# Designing a minibinder against a GIY-YIG domain protein

The target, a GIY-YIG domain-containing protein from Strongyloidea (possibly one domain of it): MTMTIYEIECLACHAQYTGETGRPLSVRVNEHIASKKRESLITPLGKHRKEDHGGFDFKVKCTILAYETQTSARKALEAFWISKRNPRMNGRNEHLAITSDLMPFLSLCEL

The starting minibinder: MSLRERYRRAVSNERSMAELEEELKRKYRKPPGMRRIVIEGARIIMRFKRRMINEIEEALRSQ

In silico complex, binder last:
């Protein structure tokens, strides 16, 4: 499945990460899992493992939130879902510029 | 809130979104790639709002 906005959930503490991909979701999820195994501090799952679980591994589940074939629209939809879900594994300022500019529209949509 | 009140508020909010979009197009100062993403995002959100309004209109006609 390509062109998705997706959510990864840590099954140990239920922290969430929201992302988007134009590639097959399985490929992107495997990259996330590989970064978790390496404890990479620059990736959401690797950072979460190191900082929030003391290096102990955890299982995840992935769900699809939306599909969008247009890249710019998919990035906007990702920012929308990040604003709505406030996922703990996303950076606090991740997509801040997009979210800030779109916030008035999100408020008026009343979703 | 009544269905008619929901309709009036939704239409008023859609008008406000249209005004915001025009201002965004006119005054956006960020790099062109970011501008395109933000404008397309605004249009997607507005499309969702129009769908909601259409559903309210159908519900009102069914009364």
């Amino acid at each position: 499945m390509t062109m998705t906005i997706y959510e990864i959930e840590c099954l140990a503490c239920h922290a969430q990460y929201t992302g988007e991909t134009g590639r097959p979701l399985s490929v992107r999820v495997n990259e996330h899992i590989a970064s978790k195994k390496r404890e990479s501090l620059i990736t959401p799952l690797g950072k979460h493992r190191k900082e929030d679980h003391g290096g102990f591994d955890f299982k995840v589940k992935c769900t699809i939130l939306a599909y969008e074939t247009q890249t710019s629209a998919r990035k906007a939809l990702e920012a929308f879902w990040i604003s709505k879900r406030n996922p703990r594994m996303n950076g606090r300022n991740e997509h801040l510029a997009i979210t800030s500019d779109l916030m008035p529209f999100l408020s008026l949509c009343e979703l | 809130m009544s269905l008619r009140e929901r309709y009036r508020r939704a239409v008023s909010n859609e008008r406000s979104m249209a005004e915001l979009e025009e201002e965004l197009k006119r005054k956006y100062r960020k790099p062109p790639g970011m501008r395109r993403i933000v404008i397309e995002g605004a249009r997607i959100i507005m499309r969702f709002k129009r769908r909601m309004i259409n559903e309210i209109e159908e519900a009102l006609r069914s009364q």

The site is mostly helical, with a hydrophobic stretch formed by the target's Leu102, Phe105, Leu108 and Cys109, flanked by acidic Asp101 and Glu110. Ala73 and Leu77 lie nearby. Below, residues numbered up to 63 belong to the two-helix binder, and higher numbers to the target.

All structures and outcomes here are computed predictions, and none is an experimental measurement. Each design edits the running best and is compared with it, and its edits carry forward only if it takes that place.

## The second helix and its neighbours

Design 1 changes leucine 24 to methionine in the first helix, and glutamate 40 to tyrosine, glycine 41 to proline and phenylalanine 48 to methionine in the second. Leu24 rests on Phe105 and Phe48 on Leu77, while Glu40 grazes Ser72 and Ala73, and Gly41 grazes Ala76 and Leu102. Predicted affinity is higher, and this becomes the running best.

Tyr40 hydrogen-bonds to Glu68 and lies against Gln70 and Ala73, while Pro41 meets Ser72, Ala73 and Leu102. Met24 adds Asp101 and Met48 adds Phe80. Lys27 takes over the Asp101 salt bridge from Lys30, Ile37 leaves Ile98, and Ile44 leaves Ala73. Fuller packing may explain the gain, though no edit can be credited alone.

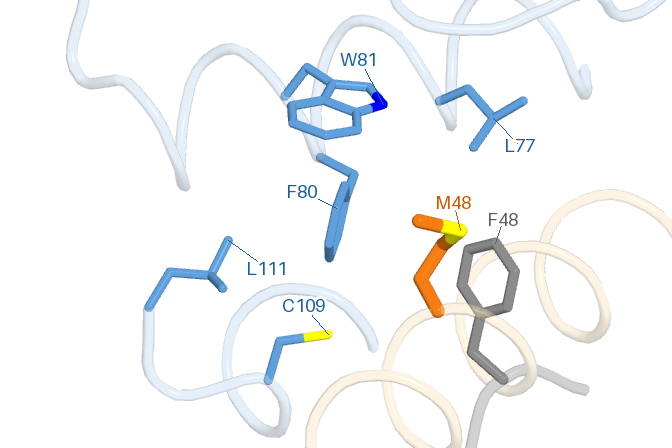
Phenylalanine 48 to methionine near Leu77 and Phe80, with the old side chain gray, the new one orange and target residues blue. In every panel, a dashed line is a polar contact in that particular model; some don't hold up in repeat predictions, and the text doesn't count them.

Design 2 changes isoleucine 37 to valine and alanine 42 to leucine. Ile37 skims Ser72, Thr99 and Leu102, and Ala42 sits against Phe105. The pair is predicted to be very harmful. No reliable pose emerges, so contacts cannot show which edit is responsible.

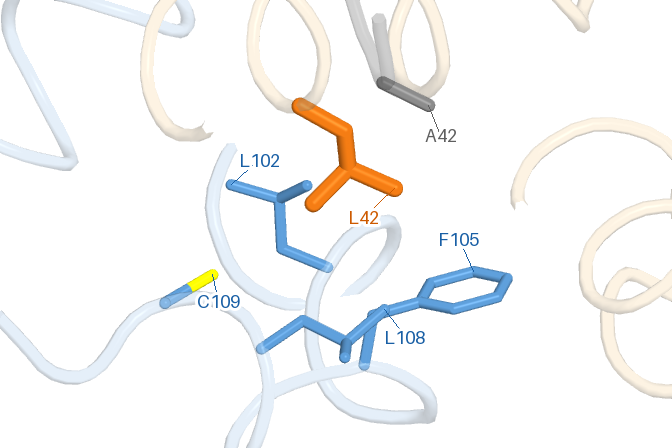
Alanine 42 to leucine beside the target's Leu102 and Phe105.

Design 3 changes leucine 20 to phenylalanine and tyrosine 28 to phenylalanine in the first helix. Leu20 touches Pro104 and Phe105, and Tyr28 hydrogen-bonds to Asp101. Predicted affinity is far lower, and the binder's placement is uncertain. Losing the hydroxyl that bonds to the carboxylate may matter, as may crowding at position 20.

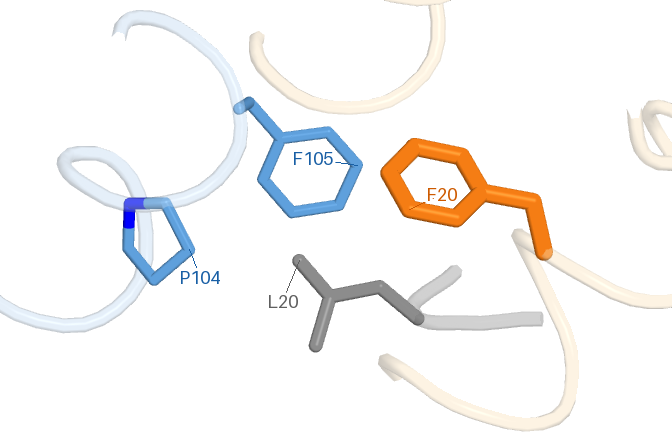
Leucine 20 to phenylalanine, overlaid on the earlier pose near Pro104 and Phe105.

Design 4 changes valine 38 to leucine and methionine 52 to proline in the second helix. Val38 contacts Asp101, while Met52 lies against Phe80 and Leu111. This is expected to be a much weaker binder, with no settled pose. Proline may disrupt the helix here while also removing a long hydrophobic side chain.

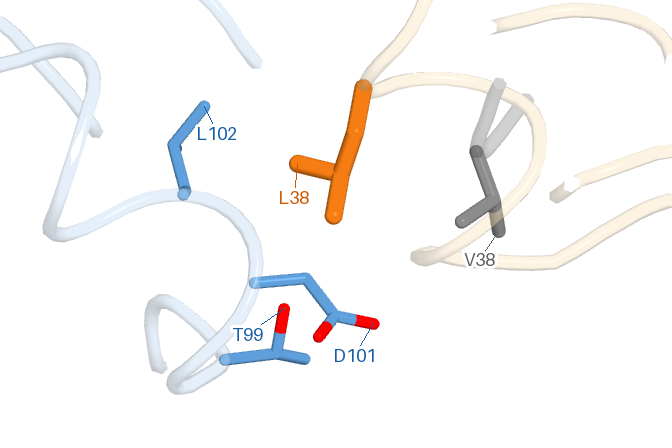
Valine 38 to leucine near Thr99, Asp101 and Leu102.

Design 5 changes tyrosine 28 to leucine and proline 41 to alanine. Tyr28 bonds to Asp101, and Pro41 nestles against Ser72, Ala73 and Leu102. The edits are predicted to impair binding severely. The new contacts are unresolved, but leucine's inability to supply the tyrosine's hydrogen bond is one plausible cause.

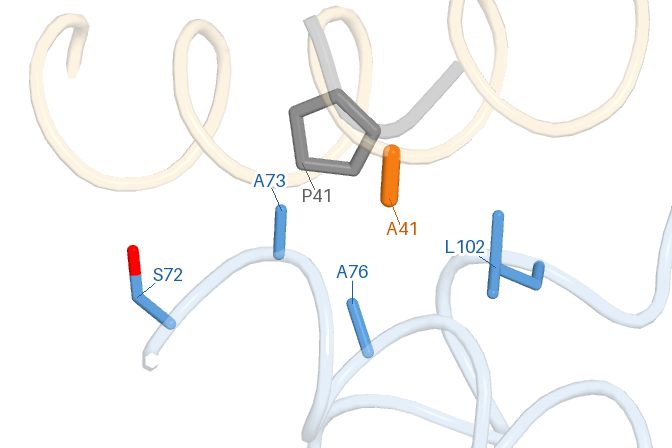
Proline 41 to alanine near Ser72, Ala73 and Leu102.

Design 6 changes alanine 42 to leucine and isoleucine 44 to asparagine, midway along the second helix. Ala42 touches Phe105, and Ile44 touches Leu77. Predicted affinity is far higher, and both edits join the running best.

Leu42 spans Leu102 and Phe105, while Asn44 stays against Leu77 and hydrogen-bonds to the Tyr67 backbone. Better hydrophobic filling and a polar anchor probably outweigh the contacts lost between Leu20 and Pro104, Met24 and Phe105, and Pro41 and Leu102. Design 2 has the same leucine, so its effect seems to depend on the accompanying edit.

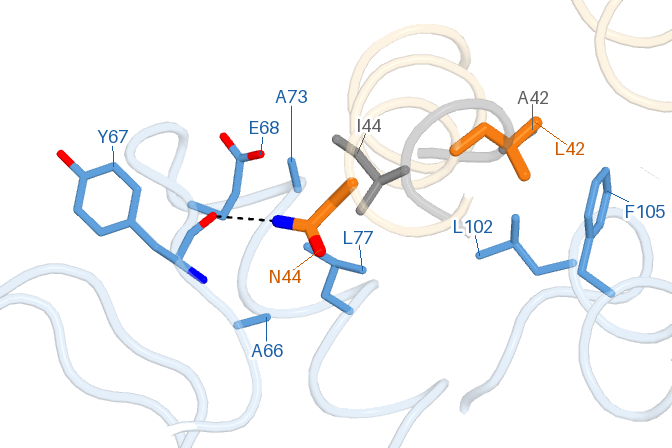
Isoleucine 44 to asparagine and alanine 42 to leucine, with Tyr67, Leu77, Leu102 and Phe105.

## Around the target's Phe105 and Leu108

Design 7 changes methionine 17 to serine and tyrosine 40 to tryptophan. Met17 reaches from the first helix to Phe105, Leu108 and Cys109, and Tyr40 lies on Gln70 and Ala73. The result is expected to be a far weaker binder. Trp40 keeps the tyrosine's partners, but Ser17 makes no lasting contact and Ser16 loses Leu108. Uncovering the hydrophobic stretch is therefore the likelier cause.

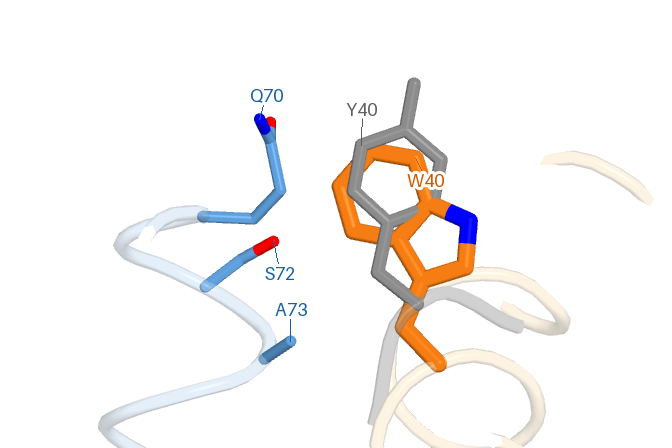
Tyrosine 40 to tryptophan beside Gln70, Ser72 and Ala73.

Design 8 changes leucine 20 to isoleucine, proline 41 to isoleucine, leucine 42 to valine and lysine 49 to serine. Both leucines touch Phe105, with Leu42 also on Leu102. Pro41 meets Ala73, Ala76 and Leu77, and Lys49 hydrogen-bonds to the Leu108 backbone. Predicted affinity is much lower, without a dependable pose. The beta-branched replacements may fit these helices poorly, and serine is probably too short to replace lysine.

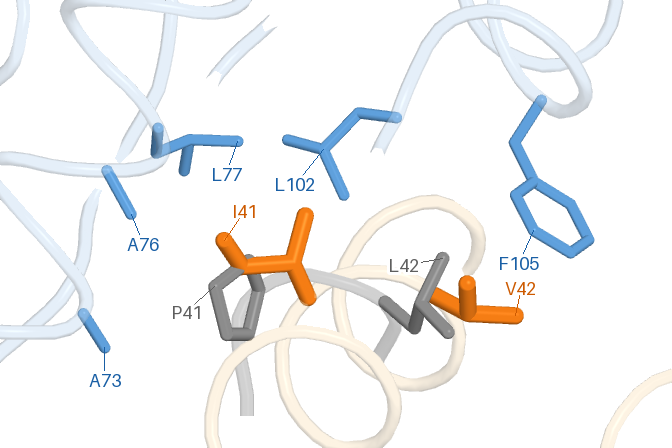
Proline 41 to isoleucine and leucine 42 to valine near Ala73, Leu77, Leu102 and Phe105.

Design 9 changes arginine 36 to glutamine and lysine 49 to tyrosine. Arg36, early in the second helix, brushes Gln70, Ser72 and Ala73, while Lys49 bonds to Leu108. The pair is predicted to be very harmful, leaving the pose undefined. A rigid ring may be unable to reproduce lysine's backbone bond.

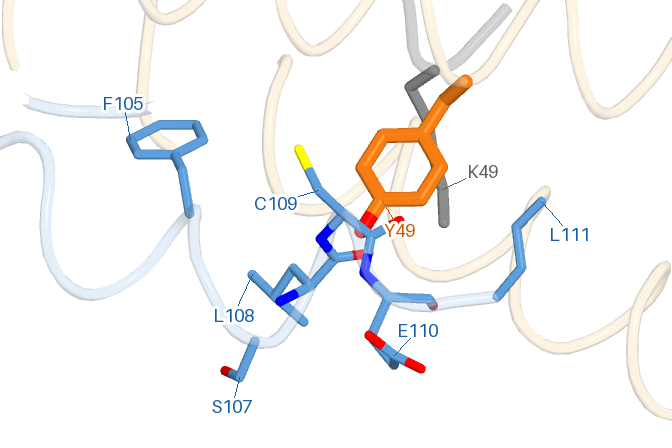
Lysine 49 to tyrosine, overlaid on the earlier pose near Leu108 and Glu110.

Design 10 changes leucine 20 to glutamine and glutamate 21 to aspartate. Leu20 presses on Phe105, which Glu21 only grazes. The edits are predicted to impair binding greatly, and no clear pose forms. A polar amide may cover the aromatic ring poorly, and aspartate tends to weaken helices.

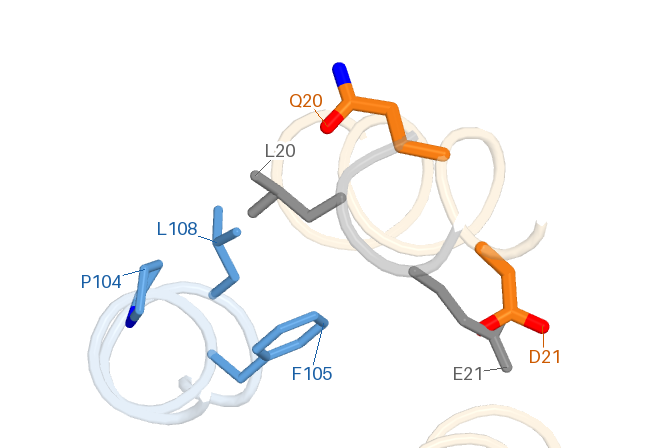
Glutamate 21 to aspartate and leucine 20 to glutamine, overlaid on the earlier pose near Phe105.

## The centre of the interface

Design 11 changes asparagine 44 to glutamate and isoleucine 45 to valine. Both old residues touch Leu77, with Asn44 also bonding to the Tyr67 backbone and Ile45 reaching Phe80. Predicted affinity is far lower, and the contacts cannot be assigned. Charged glutamate cannot donate a hydrogen bond as an amide can, and valine may leave a gap, so either could contribute.

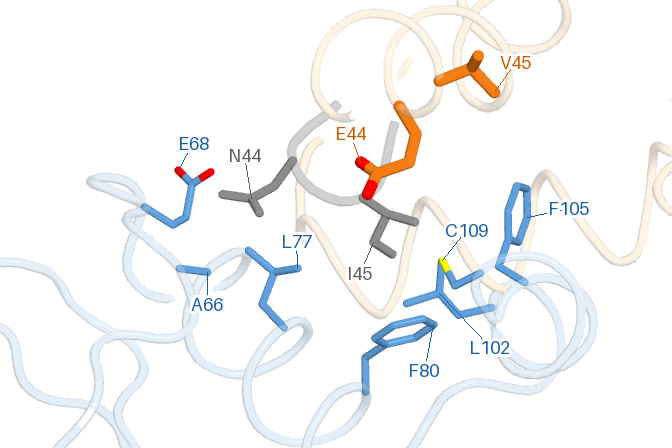
Isoleucine 45 to valine and asparagine 44 to glutamate, overlaid on the earlier pose near Glu68, Leu77 and Phe80.

Design 12 changes methionine 17 to asparagine and leucine 42 to glutamate. Together the old residues cover Leu102, Phe105, Leu108 and Cys109. This is expected to be a much weaker binder, with no trustworthy placement. Burying polar and charged groups against that oily surface is probably costly.

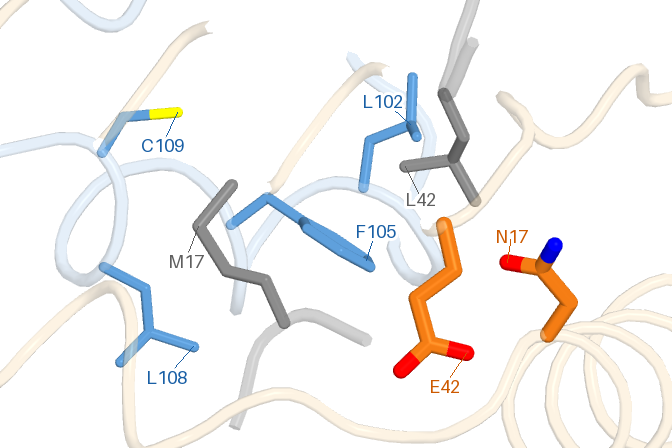
Leucine 42 to glutamate and methionine 17 to asparagine, overlaid on the earlier pose near Leu102, Phe105 and Leu108.

## The rim and the connecting loop

Design 13 changes methionine 24 to phenylalanine and tyrosine 28 to glutamine. Both old residues lie against Asp101, Tyr28 with a hydrogen bond. The edits are predicted to be severely harmful, and the pose is unresolved. Glutamine may lack the reach for that bond, or the new ring may crowd the aspartate.

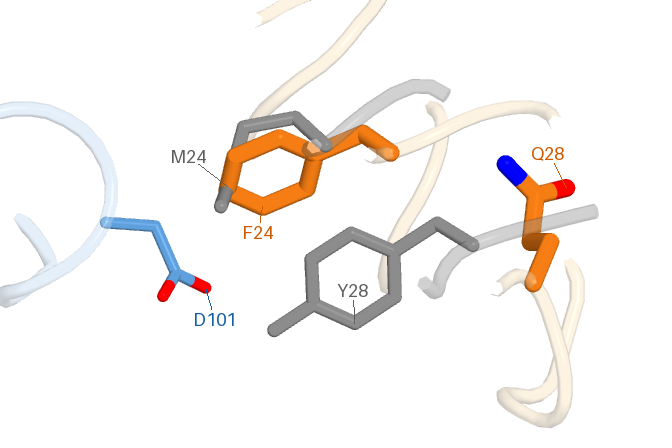
Methionine 24 to phenylalanine and tyrosine 28 to glutamine beside Asp101.

Design 14 changes alanine 10 to leucine in the first helix and arginine 51 to phenylalanine in the second. Neither old residue contacts the target consistently. Predicted affinity is much lower, with no reliable pose. The contacts do not explain this result.

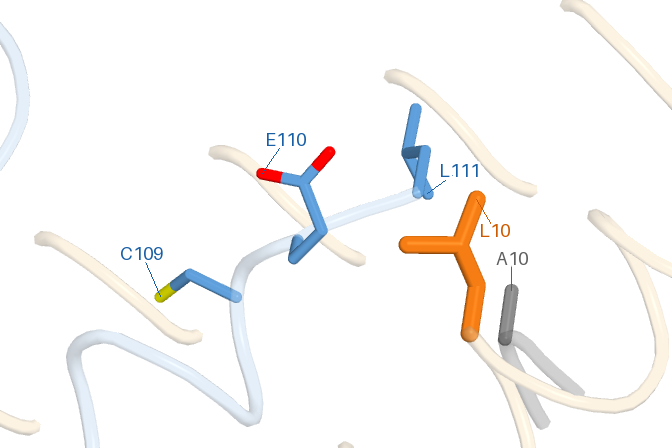
Alanine 10 to leucine, overlaid on the earlier pose near Cys109, Glu110 and Leu111.

Design 15 changes alanine 10 to serine and, in the loop, proline 31 to asparagine. Neither old residue has a regular target partner. The pair is predicted to improve binding and joins the running best. Ser10 just brushes Leu111, Asn31 makes no lasting contact, and Pro41 loses Ala76. These contacts hardly account for the gain, though a more flexible loop might let the helices settle better.

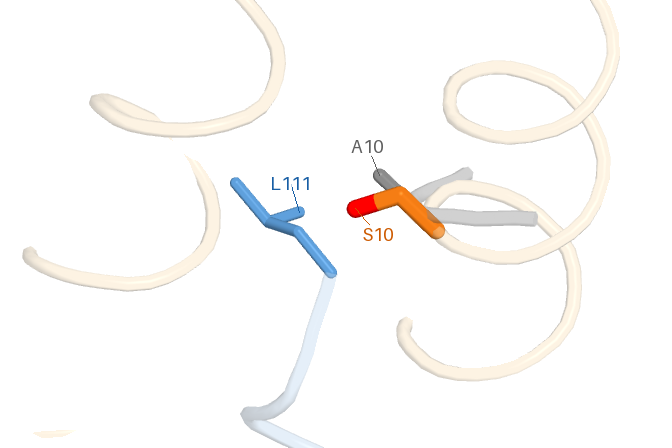
Alanine 10 to serine near Leu111.

Design 16 changes glutamate 21 to histidine, arginine 36 to lysine, tyrosine 40 to glutamate and lysine 49 to leucine. Glu21 skims Phe105, Arg36 now rests on Gln70, Tyr40 covers Gln70 and Ala73, and Lys49 bonds to Leu108. Predicted affinity is far lower, and the placement is uncertain. Losing the aromatic packing or the backbone bond could be responsible.

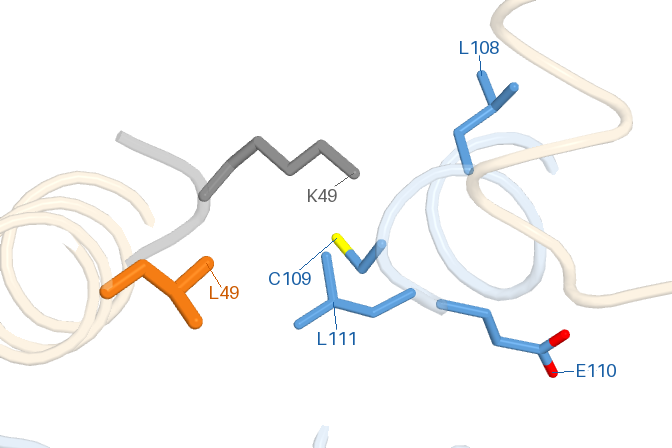
Lysine 49 to leucine, overlaid on the earlier pose near Leu108, Cys109 and Glu110.

## The whole interface

Design 15 is the overall best, combining its own edits with those of designs 1 and 6. It has a confidently modelled interface and is expected to be a far stronger binder than the start.

Its sequence: MSLRERYRRSVSNERSMAELEEEMKRKYRKNPGMRRIVIYPLRNIMRMKRRMINEIEEALRSQ

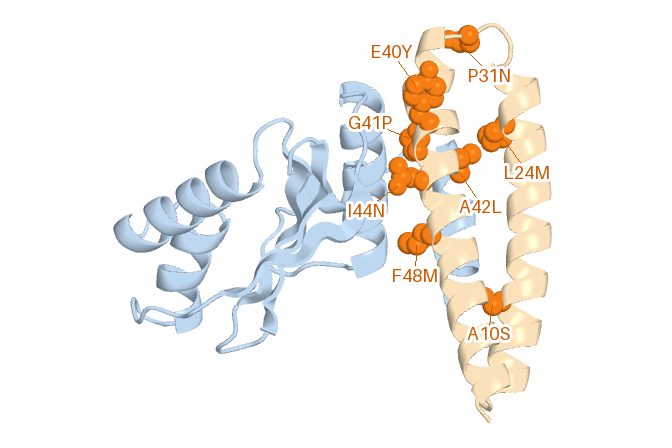
The final complex, with the target pale blue, the binder pale orange and side chains that differ from the start as orange spheres.

The predictions favor a hydrophobic centre. Met17, Leu20 and Leu42 surround the target's Phe105, Ile45 covers Leu77 and Phe80, Met48 meets Trp81 and Cys109, and Met52 reaches Leu111. Beside Ala73, they favor an aromatic residue at binder position 40 and a compact proline at 41.

At the edges they favor well-placed polar groups: the Tyr28 hydroxyl and Lys27 charge for Asp101, the Asn44 amide for Glu68 and the Tyr67 backbone, and the long Lys49 side chain for the Leu108 backbone.

Because every design combines edits, individual preferences remain inferences. The predictions argue against small or polar replacements over Phe105, removing the hydrogen-bonding groups at 28, 44 or 49, proline at 52, and bulky hydrophobic residues at 10 and 51 together.